Mutating a minibinder against a YchJ-like protein

The target was a YchJ-like middle NTF2-like domain-containing protein from Alteromonadales: MNKIEGKNKCPCGSELSFEQCCQPFISGSKLAQNAEQLMRSRYSAYATQAVDYIYQTQAPATREQNLKQDIQTFAQQSKFVQLTVHEHKILSDQQQQVAFTAIYRVENQFHLLKELSDFVYLQGRWYYQSGLSEFQTLKLGRNDPCPCLSGKKFKKCCGAA

The starting design was an 87-residue helical minibinder: SEEELRRILLEFAENLEKLAEYLEKKGRRILANILEHLVDRMRRRLRRGNVRAARRDMREYMSRYYRRAPRRFRRMLRRYRRYAYEE

The predicted pose of the binder on its target:
Amino acid sequence: MNKIEGKNKCPCGSELSFEQCCQPFISGSKLAQNAEQLMRSRYSAYATQAVDYIYQTQAPATREQNLKQDIQTFAQQSKFVQLTVHEHKILSDQQQQVAFTAIYRVENQFHLLKELSDFVYLQGRWYYQSGLSEFQTLKLGRNDPCPCLSGKKFKKCCGAA
Amino acid sequence: SEEELRRILLEFAENLEKLAEYLEKKGRRILANILEHLVDRMRRRLRRGNVRAARRDMREYMSRYYRRAPRRFRRMLRRYRRYAYEE
Repeated sequence: MNKIEGKNKCPCGSELSFEQCCQPFISGSKLAQNAEQLMRSRYSAYATQAVDYIYQTQAPATREQNLKQDIQTFAQQSKFVQLTVHEHKILSDQQQQVAFTAIYRVENQFHLLKELSDFVYLQGRWYYQSGLSEFQTLKLGRNDPCPCLSGKKFKKCCGAA
Repeated sequence: SEEELRRILLEFAENLEKLAEYLEKKGRRILANILEHLVDRMRRRLRRGNVRAARRDMREYMSRYYRRAPRRFRRMLRRYRRYAYEE
């Protein structure tokens, strides 16, 4: 399998193209088979503004008022830079957890989201149910590694302009 | 005065941050994050002296999010409405 470089690389940080990784889940041609696949596809959906997918994969029991509008606002204001999946736990046939960190940018500020997410299996589908999350604004020095994973220092990459 | 408005906007931002913290504890993560980013933007604009832009941020809260807040927070934040819409 040849990797796709550049623009078509999947936002979730796999070494696969979007087409070979998260797009089939977002388009509805495949169903996520576990919590990690669902979490990665939801992250990619945020990055690509696929708001309906994010909403439809939220468990109905945890859909708060105006959730779809809030998803849209958050996705529109954010540029997603990096996803790191730390752990995928199988608790039962119907419950799984994923721990992850996402780095995203709002205007000229980088933010870190750390979350332990709960997923449930209902009527043949995995859903995101809820998460315990921590938010912080990153304070980046000029010589810190760039959050975009270019391998460059911040001042020579995202901090250059 | 502009200095008085700046002080009021800083106070508003602090109280809005308390609402965001409350919403996060209640599991309203996405809304909490949206409000945290609004608070961050207000504080940056006030630090740079852009009081007019920070006032627009407060107006955004009042128009889009105020009615969705729990009653106690709506009561706490009601006093700021006049500063969002008065010229």

All structures and outcomes here were computed by a structure prediction model, not measured, and real binding may differ.

The site combined a target helix bearing D70, T73, F74 and Q77 with strands bearing Y104, V106, H111, L113 and F135. Alongside this partly hydrophobic surface, the target offered the acids E64, E107 and E115. The binder engaged it mainly through helix 2, from R29 to R44, joined by R28 in the preceding loop and R68 in helix 3. Each variant was made from the baseline, the best design up to that point.

1. H37N + R44L + R68H. Binder H37 lay against target Q77, Y104, V106 and H111, hydrogen bonding to Y104. Binder R44 paired with target E107 and touched Q109, while binder R68 paired with target D70 and touched N66. The variant came out far behind the starting design in the prediction, with no reliable placement on the target. Removing a ring and the arginines of both salt bridges was plausibly costly, but the effects could not be separated.

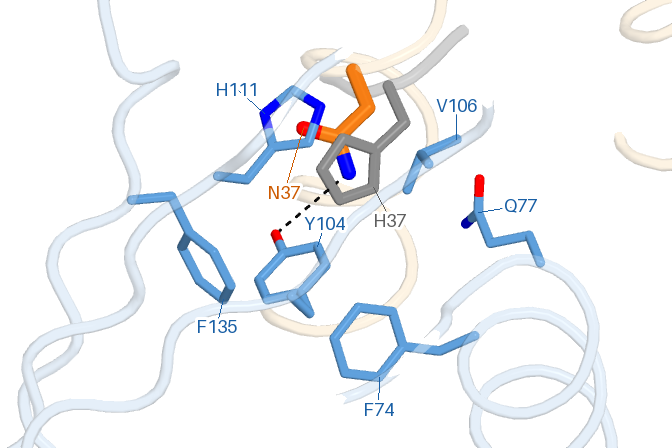
H37N among target F74, Q77, Y104 and H111, with the old side chain gray, the new one orange and target residues blue. Here and below, any dashes link polar atoms that lie close in one sampled model; only those that persist from model to model count as bonds in the text.

2. D40N + R44K + R68W. In helix 2, binder D40 hydrogen bonded to target T137, and the two arginines formed the salt bridges to target E107 and D70. This set underperformed badly in silico, and the binding mode was uncertain. The first two mutations were conservative, which cast suspicion on the bulky, neutral tryptophan without proving it responsible.

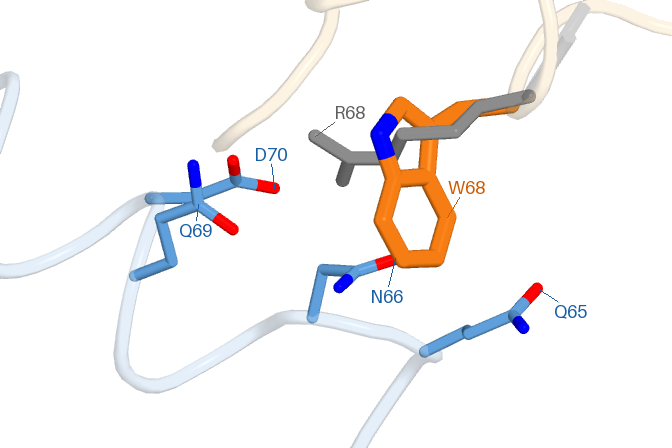
R68W near target N66 and D70, with the variant overlaid on the baseline pose.

3. E36F. Binder E36, in helix 2, only grazed target F135. The mutation was expected to help, and it entered the baseline. The new phenylalanine packed against F135, although binder D40 lost its hydrogen bond to target T137. An aromatic ring probably made a better neighbour for the target's ring than a carboxylate, which prefers to stay hydrated.

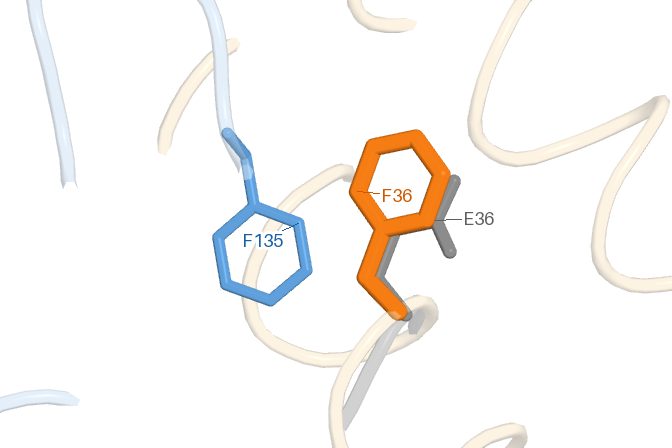
E36F beside target F135.

4. R28N + I30Y + R68H. Binder R28 formed a salt bridge with target E64, binder I30 now rested on target D70, I71 and F74, and binder R68 still paired with D70. The variant was far inferior to the E36F baseline by the score and could not be placed with confidence. Less positive charge facing the acids, a larger side chain at position 30, or both could have been responsible.

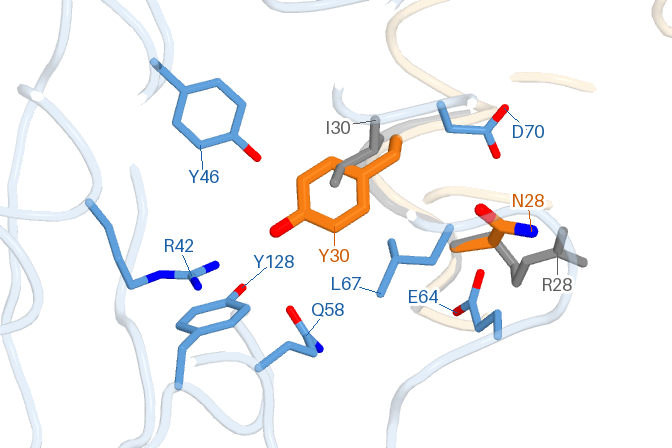
I30Y and R28N overlaid on the baseline pose, near target Y46, E64, L67 and D70.

5. R29L + I34S + D40H. All three lay in helix 2. Binder R29 paired with target E115, touched S133 and hydrogen bonded to Y128. Binder I34 leaned on target D70 and T73, while binder D40 skimmed target Q109, H111 and T137. The combination was expected to hurt greatly, and no dependable complex emerged. It removed a charged partner and some nonpolar packing while adding bulk at position 40, any of which might have mattered.

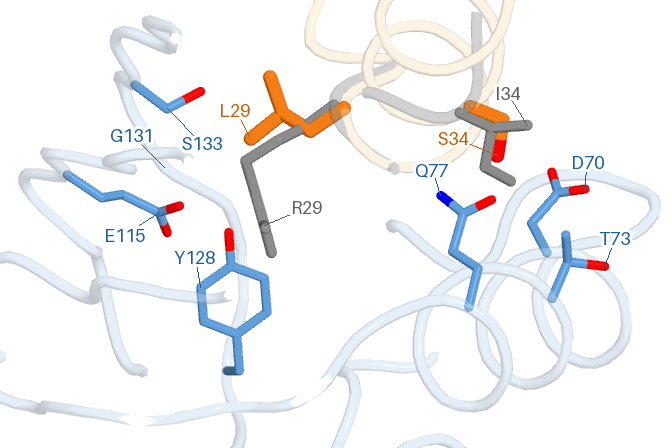
R29L and I34S overlaid on the baseline pose, near target D70, T73, E115 and S133.

6. D40A. Here the aspartate, with its glancing contacts to target Q109, H111 and T137, was changed alone. The variant came out far ahead in the prediction, so the baseline became E36F + D40A. Binder A40 made a backbone hydrogen bond to target Q109. A small, neutral side chain probably let the helix approach without the cost of dehydrating an unpaired charge, and alanine also suits a helix better than aspartate does.

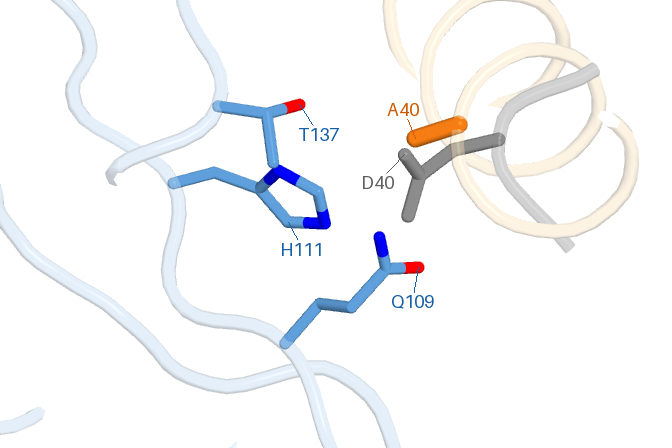
D40A with target Q109, H111 and T137.

7. R29E + R41K + R68N. These binder arginines formed salt bridges with target E115, E107 and D70, respectively, though R29 also sat near the like charge of target R42. The variant underperformed the new baseline by a wide margin in silico. It adopted a different pose, with binder E29 at target Q136, L138 and K139, binder K41 paired with target E15, and binder N68 on target P145. Reversing one charge and deleting another probably spoiled the match to the original site's acids.

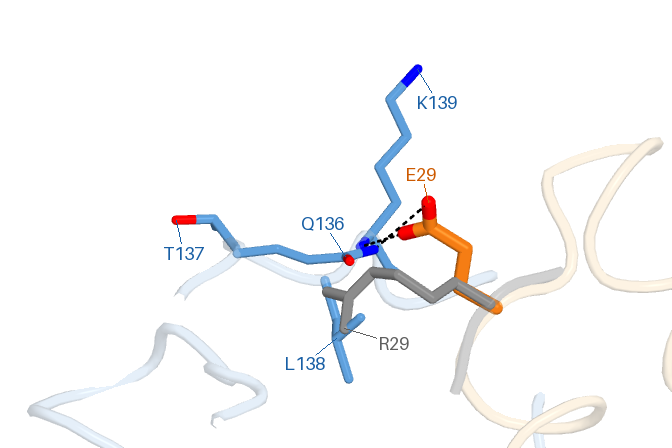
R29E near target Q136, L138 and K139, with the baseline binder overlaid on the variant's pose.

8. I30W + H37R + R44K. Binder I30 sat on the target helix, and binder R44 now touched just target Q109. Binder H37 nestled among target F74, Q77, Y104, V106, H111 and F135, hydrogen bonding to Q77 and Y104. By the score, the result was far inferior. In a shifted pose, W30 reached target Y46, L113 and F135, but R37 kept only target Q77, V106 and H111, and K44 had no steady partner. Binder R28 gained contacts, N33 swapped partners, and I34 and F36 lost packing. The larger side chains may have levered helix 2 out of its seat.

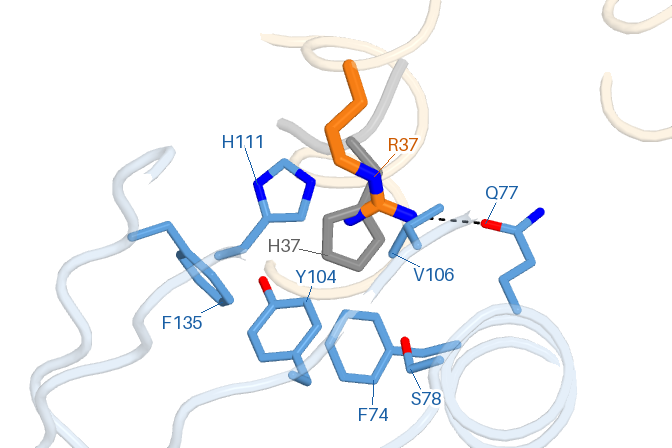
H37R among target F74, Q77, Y104, V106 and H111.

9. Y85M. Binder Y85, in helix 4, had no lasting contact with the target. The variant came out about level in the prediction and was not kept. Methionine found no partner either, as might be expected away from the interface.

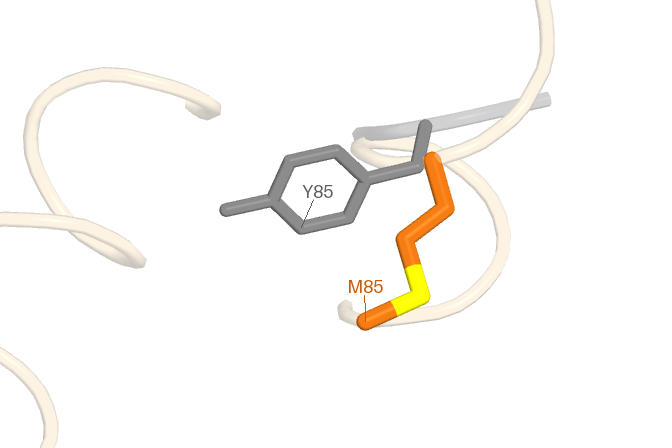
Y85M, with no target residue close enough to draw.

10. E14D. This shortened an acid in binder helix 1 that made no consistent target contact. The mutation was expected to make little difference, and the baseline stood. Aspartate preserved the charge and likewise stayed clear of the target.

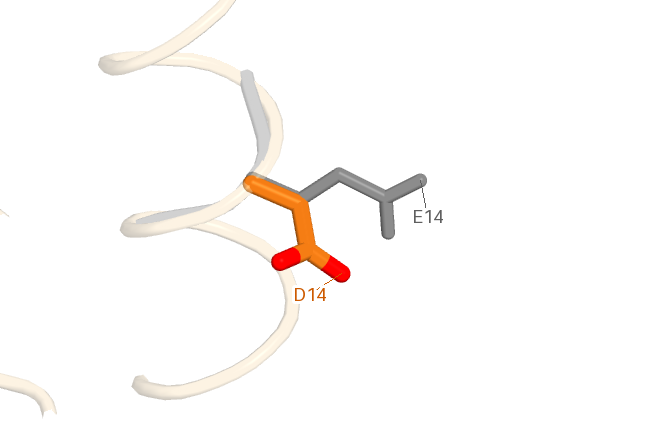
E14D, with no target residue within drawing range.

11. H37Q. Glutamine replaced the binder histidine that lay between the target's helix and strands and hydrogen bonded to its Q77 and Y104. This single mutation fell far behind in the prediction. Q37 touched only target Q77. Binder N33 picked up target Y104 and F135, but binder I34 lost target F74 and binder R41 lost its salt bridge to target E107. Glutamine can also form hydrogen bonds, so the pocket apparently needed the shape of the flat imidazole ring as well as its polarity.

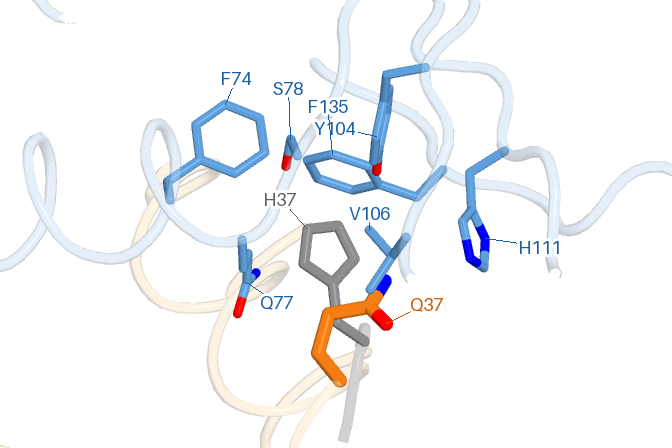
H37Q among target F74, Q77, Y104 and F135.

12. R68Y. From helix 3, binder R68 lay against target N66 and paired with D70. The variant underperformed severely in silico, leaving no trustworthy pose to inspect. Tyrosine could not supply the salt bridge, which suggested that this charge helped position the binder. Its loss may also have contributed wherever R68 had been replaced earlier.

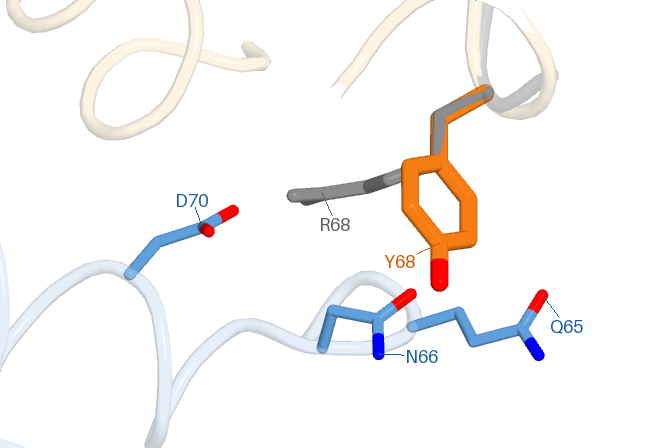
R68Y overlaid on the baseline pose, beside target Q65, N66 and D70.

13. I30W + A40Q + R68K. Binder I30 contacted target D70, I71 and F74, the backbone of binder A40 bonded to target Q109, and binder R68 paired with target D70. Together the mutations were expected to hurt substantially, and the docking was unresolved. Added bulk at positions 30 and 40 could have crowded the interface, and lysine may have been an imperfect substitute for arginine.

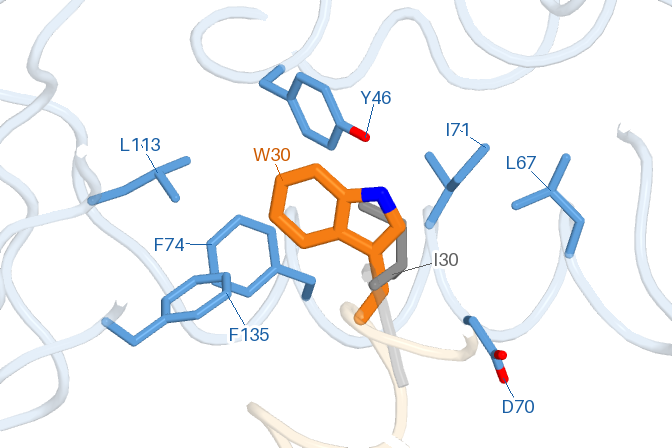
I30W among target Y46, D70, I71, F74 and L113.

14. R28Q + N33L + R44E. In the baseline, these binder residues touched target E64, F74 and Q109, respectively, and neither arginine still formed a salt bridge. The variant outperformed the baseline in silico, and all three mutations were carried forward. L33, in helix 2, packed against target F74, L113 and F135, while Q28 stayed on target E64 and E44 only brushed target Q109. Putting leucine in place of a polar amide on a hydrophobic patch was the likeliest explanation, although no variant tested it alone.

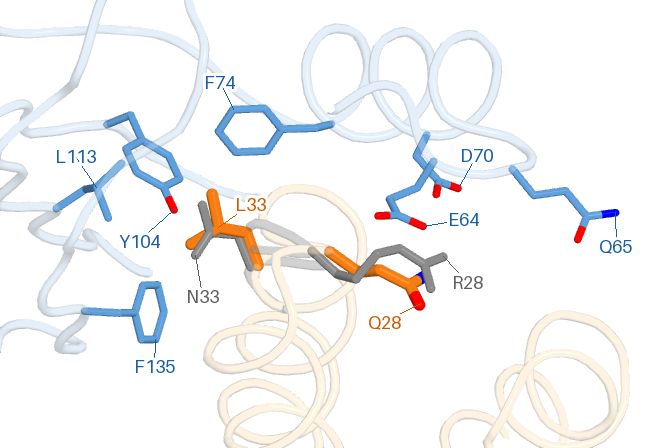
N33L and R28Q with target E64, F74, L113 and F135.

15. R68K. This kept the positive charge of the binder arginine that met target N66 and D70. It was inferior to the updated baseline by the score. Lysine preserved the salt bridge to D70 but lost the packing against N66. Charge therefore seemed to be only part of the requirement, with arginine's length and broad guanidinium group probably supplying the rest.

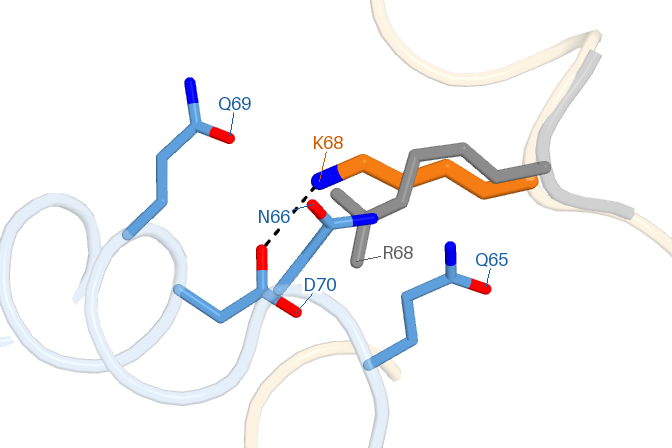
R68K beside target N66, Q69 and D70.

16. Q28R + M62F + S63E. Binder Q28 touched target E64, whereas binder M62 and S63, in helix 3, had no stable target contacts. The variant roughly tied with the baseline in the prediction and was not adopted. The restored arginine formed salt bridges with target E64 and D70 and hydrogen bonded to the backbone of target Q65, while the other two positions stayed off the interface. The contacts alone did not explain why nothing was gained.

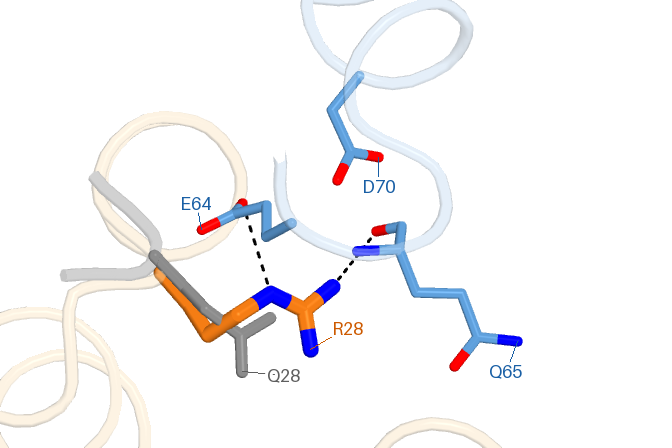
Q28R near target E64, Q65 and D70.

The best design was variant 14, carrying R28Q + N33L + E36F + D40A + R44E. It came out far ahead of the start in the prediction and had a confidently modelled interface.

Its sequence was: SEEELRRILLEFAENLEKLAEYLEKKGQRILALILFHLVARMRERLRRGNVRAARRDMREYMSRYYRRAPRRFRRMLRRYRRYAYEE

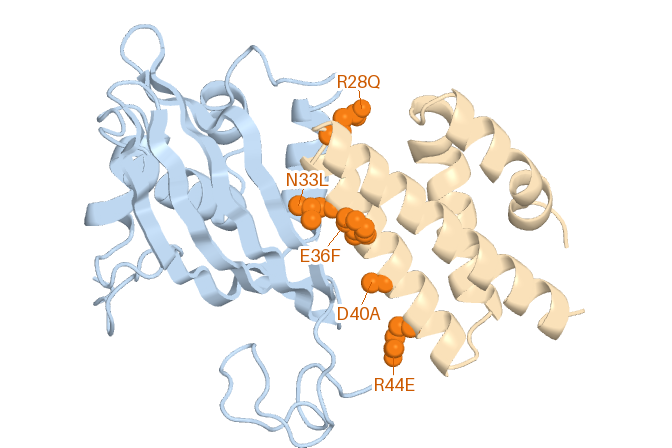
The whole final complex, with the target pale blue, the binder pale orange and side chains that differ from the start as orange spheres.

Against this target, the predictions favored a binder helix with a hydrophobic face. Binder I30 and I34 lay on the target helix around F74, binder L33 spanned target F74, L113 and F135, and an aromatic ring at binder position 36 met target F135. Histidine was preferred at position 37, where it combined ring packing with hydrogen bonds to target Q77 and Y104. At position 40, small, neutral alanine was strongly preferred to aspartate beside target Q109 and T137.

Around that centre, the favored design kept binder R29, R41 and R68 opposite target E115, E107 and D70, and binder E24 added a hydrogen bond to target S133. The evidence for arginine was firmest at position 68, since R29 and R41 were changed only in combination. Binder positions 28 and 44 appeared more tolerant, and changes away from the interface did little. The predictions argued against replacing H37 or R68, even with similar residues, and more tentatively against large aromatics at position 30, bulk at position 40 or loss of the positive charge at position 29.